The surface this nanobody covers on a Pseudomonas phage tail protein is part loop and part helix. One loop presents a phenylalanine, another carries a run of acidic residues, and the helices set alanines and isoleucines among charged side chains. All structures and binding effects described here are computed, and none has been measured.

Target sequence: MNFPVYAKVGENFQQVGGDCPSGYILMVGARPEDDRAAEYVAMADGTWAIDPMIAYRAAVEIETAWRSAELLVVADQLLRIEDGDPAALSGNDRQWRDYRIQLRAWAEGADHFPDAAYRPVRPVAA

Starting binder: DVQLQESGGGLVQAGGSLRLSCAASGSISRFNLLGWWRQAPGKEREFVARISKRGLTTLADSVKGRFTISIDSAENTLALQMNRLKPEDTAVYYCFAERSEQYWGQGTQVTVSS

Computed backbone of the complex, before any changes:
């Protein structure tokens, strides 16, 4: 039915089934199955908990990657606007350049970074 | 059932590079964790690198700065780029995937000569 789960306290890896390895403990259950799987560590009481330091690093990596992708969008937009391309997204040159400045500032040390709810927002039509 | 198949292993001189690939029989995007482990003769299997569904990468201290883990969704593969290889990196390298269940590949040999 359910295989035993073993882990070493403070670590993310889980062994499902078999005999308990040296230095491992029997867990109450498996690590939660979600997209934060890499952020859990085994606790001494046999439960899994999100490690705040790992969670912070994950959020920084996610926001950094998002920012990098958005900077490519801005570069393309500024060229399309210069070309008069009807496929350009809403917003004028100044607005897209201001967005780029906000994206460059969206990094560790910025207010609310790396909280995705506070991401810079793309221009809307003027 | 999931099948994982490693490729890209071989013999390389110290300081060289290799790129390992792991092909999956089903969609690789369904897994919450993907990774690489290795085992040298007479030693326990050790963690090398993992990547989460959200893109969080974690590398063992011994390979940090030298190895890079990535996912190619279009090719449905997991990759390990190994640079500045050392004789200590000699091992069988295993692909690992996890959701509810854990899946391991059969391994690919990497040998780094001095």
């Amino acid at each position: 039915m359910n295989f035993p789960v073993y882990a070493k306290v403070g670590e993310n890896f889980q062994q499902v089934g078999g005999d308990c390895p040296s230095g491992y403990i029997l867990m109450v259950g498996a690590r939660p199955e979600d997209d934060r799987a890499a952020e859990y560590v085994a606790m001494a009481d046999g439960t899994w908990a999100i490690d705040p330091m790992i969670a912070y690093r994950a959020a920084v990596e996610i926001e950094t990657a998002w920012r990098s992708a958005e900077l490519l969008v801005v570069a393309d937009q500024l060229l399309r606007i210069e070309d008069g391309d009807p496929a350009a997204l809403s917003g004028n040159d100044r607005q897209w350049r201001d967005y780029r400045i906000q994206l460059r500032a969206w990094a560790e040390g910025a207010d609310h970074f790396p909280d995705a709810a506070y991401r810079p927002v793309r221009p809307v039509a003027a | 059932d999931v099948q994982l198949q490693e490729s890209g292993g071989g013999l390389v001189q110290a300081g060289g590079s290799l790129r390992l690939s792991c092909a999956a029989s089903g969609s690789i995007s369904r897994f919450n964790l993907l990774g690489w482990w290795r085992q040298a003769p007479g030693k326990e299997r050790e963690f090398v690198a993992r990547i989460s569904k959200r893109g969080l990468t974690t590398l063992a201290d011994s390979v940090k700065g030298r190895f890079t883990i990535s996912i190619d969704s279009a090719e449905n593969t997991l990759a390990l780029q190994m640079n500045r290889l050392k004789p200590e990196d000699t091992a069988v390298y295993y692909c690992f995937a996890e959701r509810s269940e854990q899946y391991w590949g059969q391994g690919t040999q990497v040998t780094v000569s001095s």

Numbering runs sequentially along each chain and follows no antibody scheme. At the start, binder Trp37, Phe96 and Trp104 gather around target Phe13. CDR1 lies by the acidic loop, CDR2 reaches the helices, and CDR3 makes polar contacts with both loops. Each step modifies the current lead, initially the starting binder.

Step 1 is Arg50Lys/Gly55Asp in CDR2, where Arg50 rests against target Asn12 and Gly55 grazes target Glu61. Relative to the current lead, the pair is predicted to be detrimental to binding. No reliable binding geometry emerges. Lysine may fit Asn12 less well, or Glu61 may repel the aspartate.

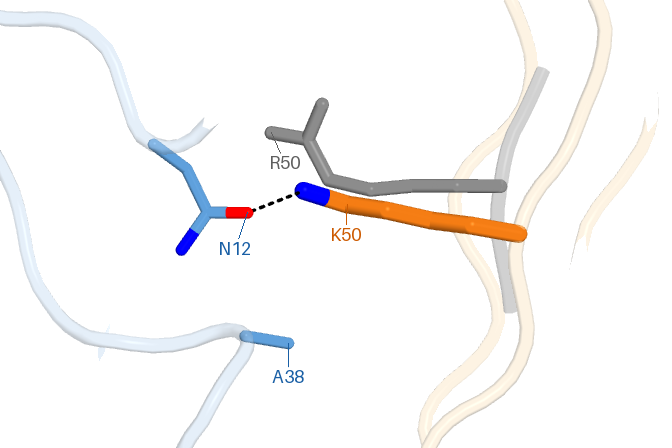
Arg50Lys near target Asn12 and Ala38, with the old side chain gray, the new one orange and target residues blue. Dashes in these pictures mark polar contacts in a single prediction; the discussion ignores those that don't recur across predictions.

Step 2, Leu33Asp, replaces a CDR1 leucine lying against target Ala37 and Ala38. According to the prediction, it makes the binder far worse at holding the target. The variant cannot be placed with confidence, but the likely cost is burying a charge against two methyl groups, close to an already acidic loop.

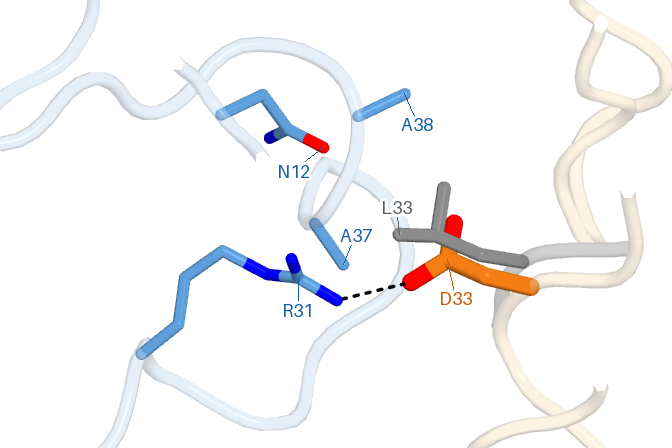
Leu33Asp with target Asn12, Arg31, Ala37 and Ala38.

Step 3 is Arg54Lys/Leu56Met in CDR2. Arg54 forms a salt bridge with target Glu39 and lies along target Asp35, Ile62 and the similarly charged Arg36, while Leu56 touches target Ala38 and Ala58. Our model suggests that the pair greatly hinders recognition. The new contacts are uncertain. Since charge and hydrophobicity are conserved, side-chain shape probably matters at one or both sites.

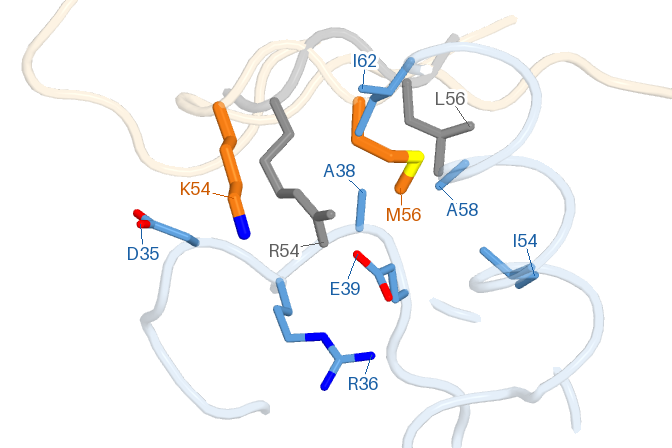
Arg54Lys/Leu56Met with target Asp35, Ala38, Glu39, Ala58 and Ile62.

Step 4, Gly55Ala/Glu98Tyr, changes the glycine beside target Glu61 and a CDR3 glutamate that hydrogen-bonds to target Gln14 and pairs with target Arg31. The variant shows sharply reduced predicted binding and no dependable placement. Tyrosine cannot keep the salt bridge, and alanine may crowd the CDR2 turn; either could be responsible.

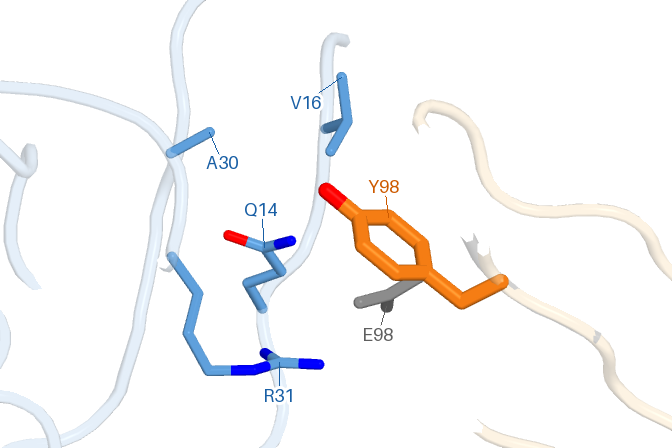
Glu98Tyr, overlaid on the earlier design's pose, with target Gln14, Val16 and Arg31.

Step 5, Arg54Asn/Glu98Tyr, replaces the binder's salt-bridge partners for target Glu39 and Arg31. The computed verdict is strongly detrimental. No clear complex results, plausibly because neutral side chains leave both target charges without a partner.

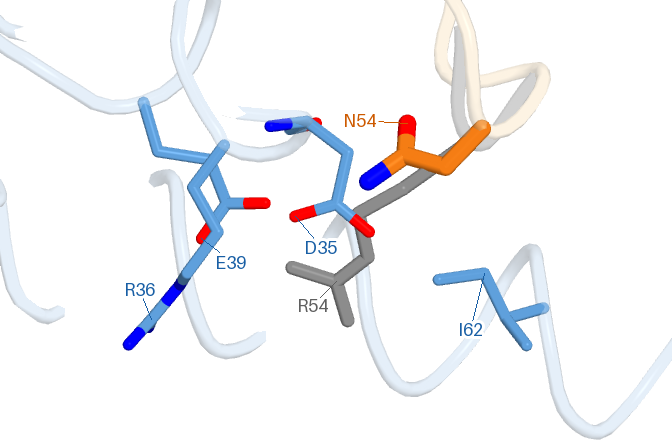
Arg54Asn, overlaid on the earlier pose, with target Asp35, Arg36, Glu39 and Ile62.

Step 6 is Asn32Tyr/Glu101Ser. Asn32 in CDR1 touches target Asp34, while Glu101 in CDR3 has no lasting contact. The pair is expected to be beneficial for binding, and the variant becomes the current lead. Tyr32 spreads across target Glu33, Asp34 and Asp35, whereas Ser101 still has no steady partner. The ring's broader surface may help, but so may removing a negative charge from a binder facing an acidic loop.

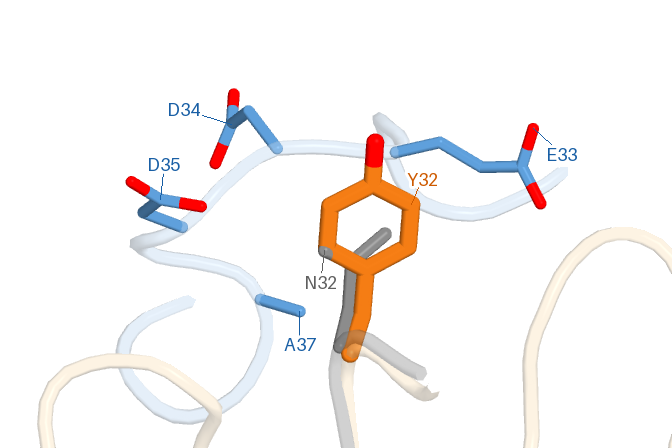
Asn32Tyr with target Glu33, Asp34, Asp35 and Ala37.

Step 7, Arg54Tyr/Gln102Asn, changes the arginine paired with target Glu39 and a CDR3 glutamine that hydrogen-bonds to the backbone of target Gln14. According to the prediction, the binder becomes much worse at holding the target. Its position is unresolved. Losing the salt bridge is a plausible cause, although this step does not separate the substitutions.

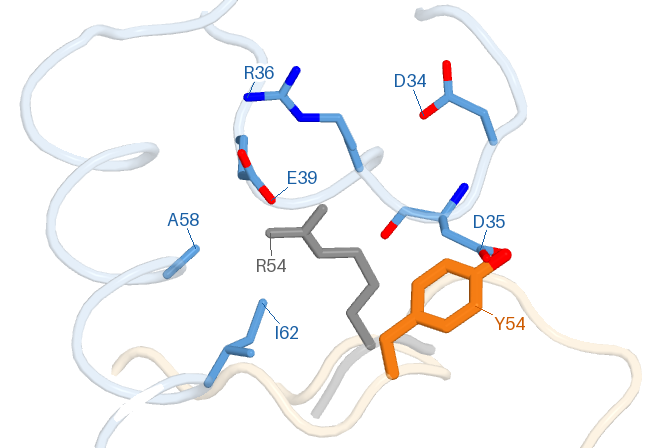
Arg54Tyr, superimposed on the earlier pose, with target Asp35, Arg36, Glu39 and Ile62.

Step 8, Thr58Asn, alters a CDR2 threonine that hydrogen-bonds to target Arg57 in the current lead. Our model suggests that it hinders recognition. Asn58 only brushes target Ile54 and Arg57. That arginine also loses its backbone hydrogen bond with binder Thr57 and now has the positive binder Lys64 nearby. New contacts from Leu56 to target Glu39 and from Thr57 to target Glu61 apparently fail to compensate.

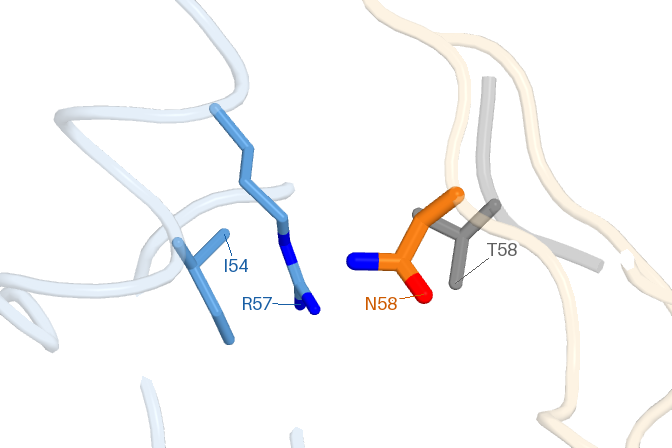
Thr58Asn with target Ile54 and Arg57.

Step 9 is Arg54Phe/Leu56Gly. Arg54 pairs with target Glu39, and Leu56 now sits against target Ala38, Arg57 and Ala58. The variant shows greatly reduced binding in the prediction, with no trustworthy geometry. Phenylalanine has no charge and glycine no side chain, so CDR2 probably loses both electrostatic and nonpolar support.

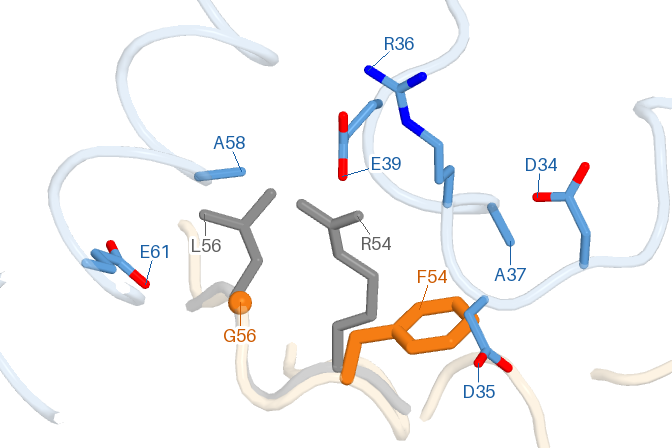
Arg54Phe/Leu56Gly, overlaid on the earlier pose, with target Asp35, Glu39, Ala58 and Glu61.

Step 10 is Glu98Tyr/Ser100Tyr in CDR3. Glu98 engages target Gln14 and Arg31, and Ser100 makes backbone and side-chain hydrogen bonds with target Glu33. The modelled verdict is strongly detrimental. New contacts cannot be assigned, but bulky rings seem unlikely to reproduce this compact polar network.

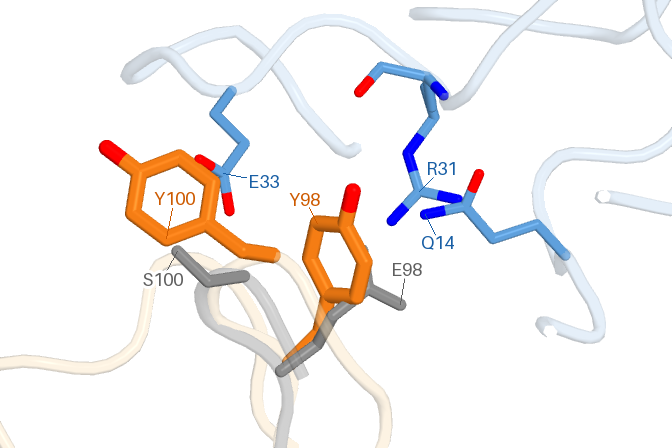
Glu98Tyr/Ser100Tyr, superimposed on the earlier pose, with target Gln14, Arg31 and Glu33.

Step 11, Leu56Tyr/Gln102Asn, replaces the leucine against target Ala38, Arg57 and Ala58 and the glutamine bonded to the backbone of target Gln14. The pair is predicted to benefit binding relative to the current lead, and both substitutions are carried forward. Tyr56 covers target Ala38, Ile54, Ala58 and Glu61, while Asn102 hydrogen-bonds to the target backbone at both Gln14 and Val16. Binder Thr57 gains a hydrogen bond to target Glu61 and loses its backbone bond with target Arg57. Either substitution could supply the gain. Since Asn102 is accommodated here, Arg54Tyr looks the likelier problem in step 7.

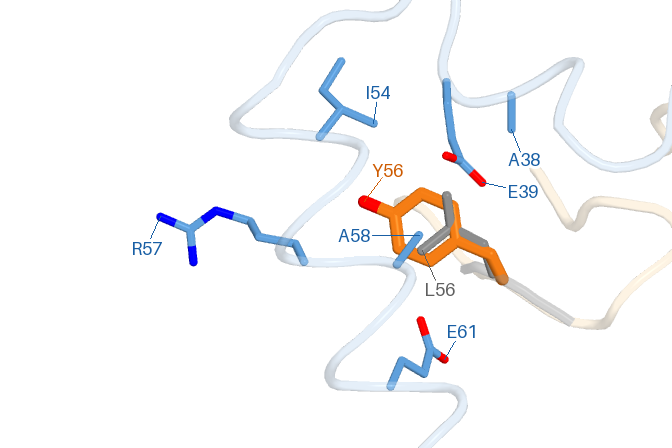
Leu56Tyr with target Ala38, Ile54, Arg57, Ala58 and Glu61.

Step 12, Tyr56Phe, removes the hydroxyl from the ring lying on target Ala38, Ile54, Ala58 and Glu61. According to the prediction, it makes the binder better at holding the target, and it joins the current lead. Phe56 keeps those contacts and adds target Glu39 and Arg57, while binder Thr58 regains its hydrogen bond to that arginine. Without a polar tip to accommodate, the ring probably settles more snugly against the helices.

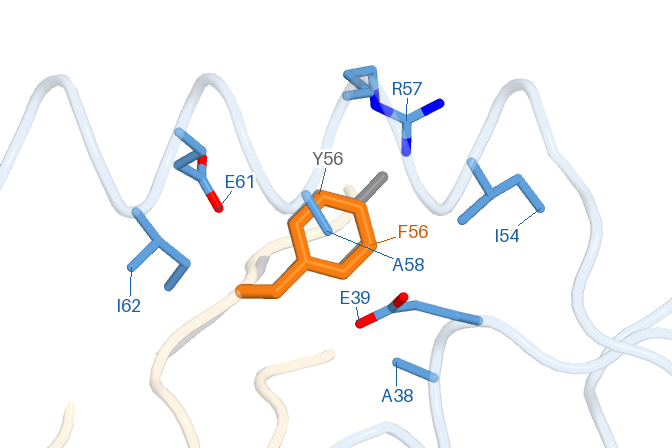
Tyr56Phe with target Ala38, Glu39, Ile54, Arg57, Ala58 and Glu61.

Step 13, Arg54His/Asn102Lys, changes the partner of target Glu39 and the asparagine bonded to target Gln14 and Val16. Our model suggests that the pair severely hinders recognition, and it offers no convincing complex. Histidine is shorter than arginine and mostly neutral, while lysine cannot both donate and accept hydrogen bonds as an amide does, so both sites may suffer.

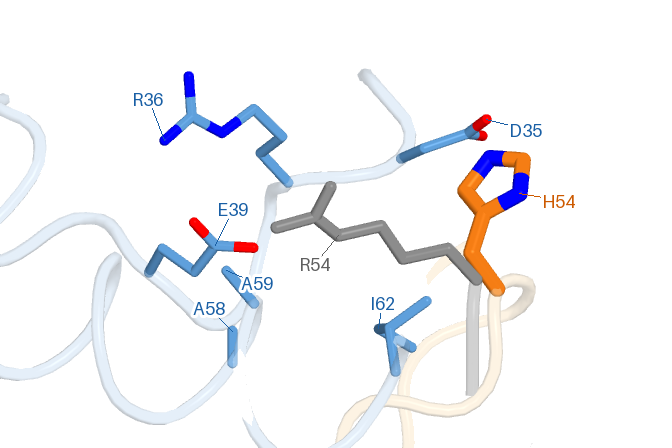
Arg54His, overlaid on the earlier pose, with target Asp35, Arg36, Glu39 and Ile62.

Step 14, Tyr32Lys, replaces the CDR1 ring resting on target Glu33 and Asp34. The variant shows much weaker predicted binding and cannot be reliably positioned. The contacts do not readily explain so large a loss, since lysine would seem to suit acidic neighbours. Perhaps these carboxylates are already well solvated and the loop gains more from a flat surface.

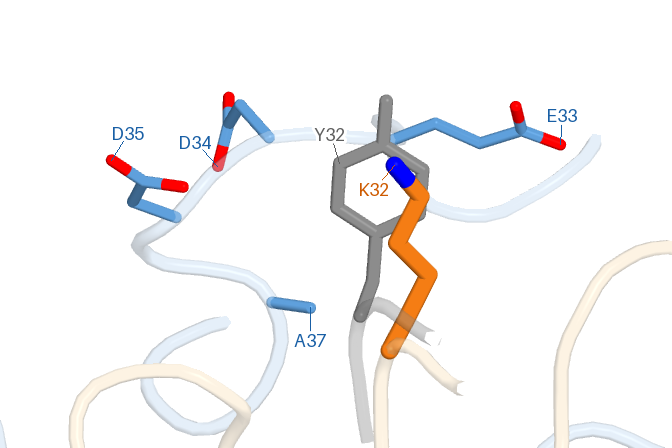
Tyr32Lys with target Glu33, Asp34, Asp35 and Ala37.

Step 15, Arg54Asn/Phe56Leu, changes the arginine touching target Asp35, Glu39 and Ile62 and the ring spanning the target helices. The computed verdict is strongly detrimental, and the geometry is undetermined. Earlier leads form a defined complex with Leu56, which casts suspicion on Asn54, though losing the ring may add to the cost.

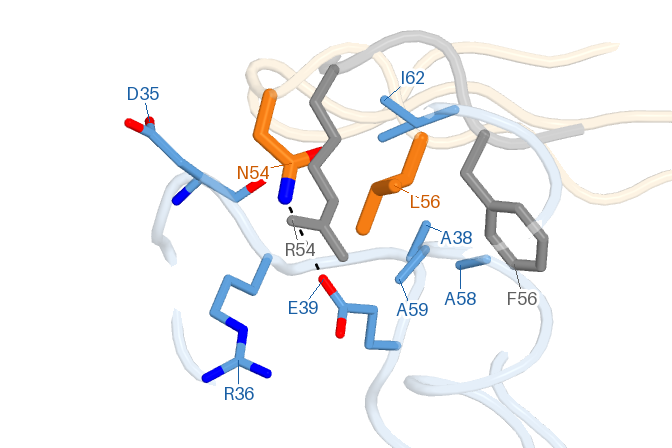
Arg54Asn/Phe56Leu with target Asp35, Ala38, Glu39, Ala58 and Ile62.

Step 16 is Ser52Arg/Ser100Gly. Ser52 in CDR2 skims target Asp35 and Ala38, and Ser100 hydrogen-bonds to target Glu33. The pair is expected to be highly detrimental to binding. With no firm structure the cause is open: arginine may not fit the serine's space, while glycine gives up a hydroxyl and may loosen CDR3.

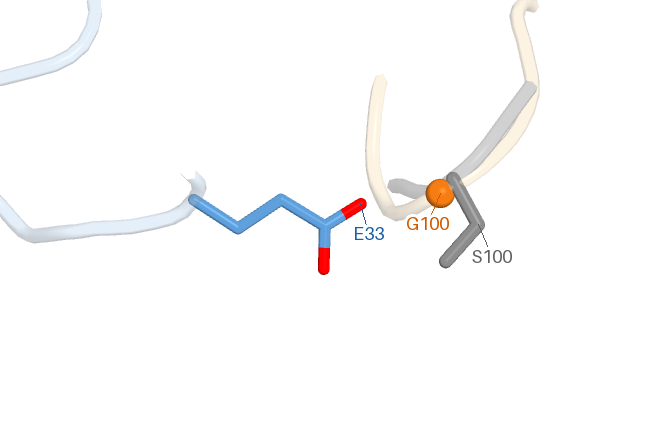
Ser100Gly, superimposed on the earlier pose, with target Glu33.

Step 17, Arg54Phe/Gly55Arg, removes the arginine paired with target Glu39 and puts one at the next position, where glycine lightly contacts target Glu61. According to the prediction, the binder becomes far worse at holding the target. No credible arrangement emerges. The relocated charge apparently cannot stand in for the original, or the turn may need its glycine.

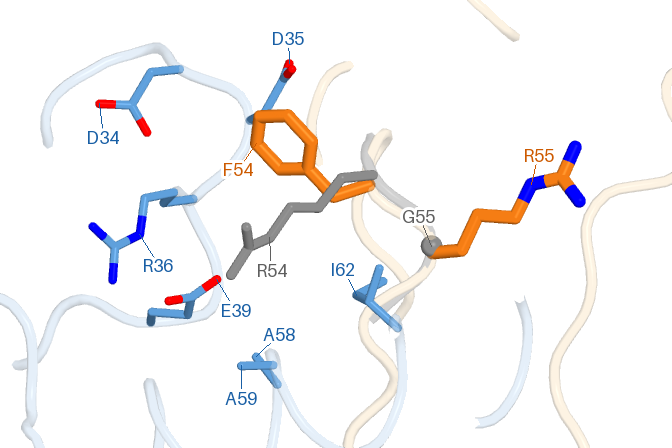
Arg54Phe/Gly55Arg, overlaid on the earlier pose, with target Asp35, Arg36, Glu39 and Ile62.

Step 18, Phe56Tyr/Asn102Asp, alters the ring on the target helices and the amide bonded to the backbone of target Gln14 and Val16. Our model suggests that the pair greatly hinders recognition. Tyr56 loses touch with target Ala38 and Glu39, Asp102 makes no stable contact, and binder Thr58 loses its bond to target Arg57. Step 12 points to some cost from the hydroxyl. Aspartate probably adds to it because its side chain cannot donate a hydrogen bond to a backbone carbonyl.

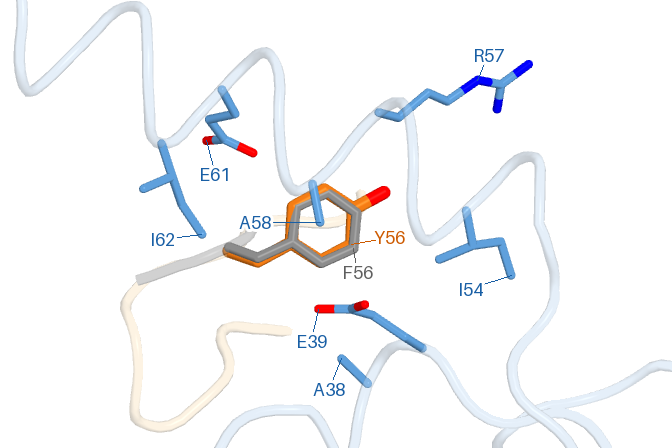
Phe56Tyr with target Ala38, Glu39, Ile54, Arg57, Ala58 and Glu61.

Step 19, Tyr32Asn/Phe56Leu, restores the starting residues in place of the rings on target Glu33 and Asp34 and on the target helices. The predicted verdict is detrimental. Asn32 makes only glancing contact, and Leu56 reaches just target Ala58. Hydrogen bonds from binder Thr57 to target Glu61 and from binder Glu98 to target Gln14 also disappear, suggesting that one or both rings steady the wider interface.

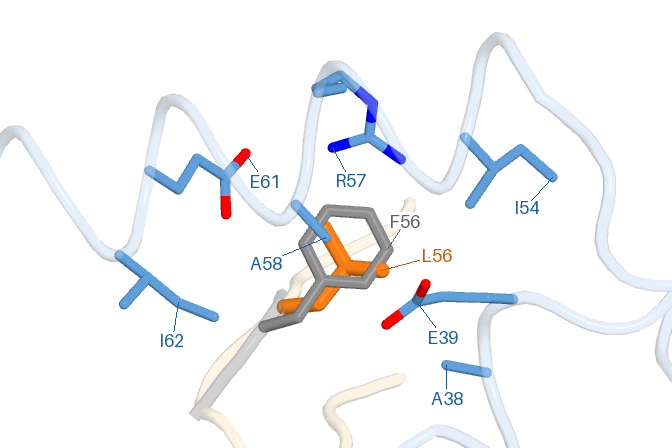
Phe56Leu with target Ala38, Glu39, Ile54, Arg57, Ala58 and Glu61.

The best design overall comes from step 12 and carries Asn32Tyr/Leu56Phe/Glu101Ser/Gln102Asn. Its predicted binding is far better than that of the starting binder, with moderate confidence in the modelled interface.

Final binder: DVQLQESGGGLVQAGGSLRLSCAASGSISRFYLLGWWRQAPGKEREFVARISKRGFTTLADSVKGRFTISIDSAENTLALQMNRLKPEDTAVYYCFAERSSNYWGQGTQVTVSS

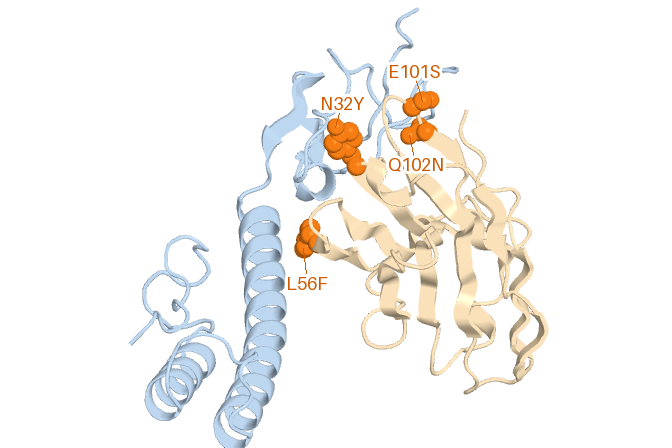
The whole final complex, with the target pale blue, the binder pale orange and side chains that differ from the start as orange spheres.

Against this target, the predictions favor aromatic packing surrounded by closely fitted polar contacts. Binder position 56 does best with a ring against the helices, and phenylalanine outperforms tyrosine. In CDR1, they favor tyrosine over lysine at 32 on the acidic loop, and nonpolar Leu33 on the target alanines. Thr58 suits target Arg57, and the short amide of Asn102 suits the target backbone at Gln14 and Val16, although neither Asn102 nor Ser101 is tested alone.

The favored designs also keep the salt bridges from binder Arg54 to target Glu39 and from binder Glu98 to target Arg31, along with the small Gly55 and the hydrogen-bonding Ser100. Every variant replacing one of these fares worse in prediction, though always with a second substitution present. Binder Trp37, Phe96 and Trp104 remain around target Phe13 and are never varied. The predictions argue against putting a negative charge on the alanine patch, trading polar CDR3 contacts for bulky rings, and assuming that a positive side chain will help simply because the nearby target surface is acidic.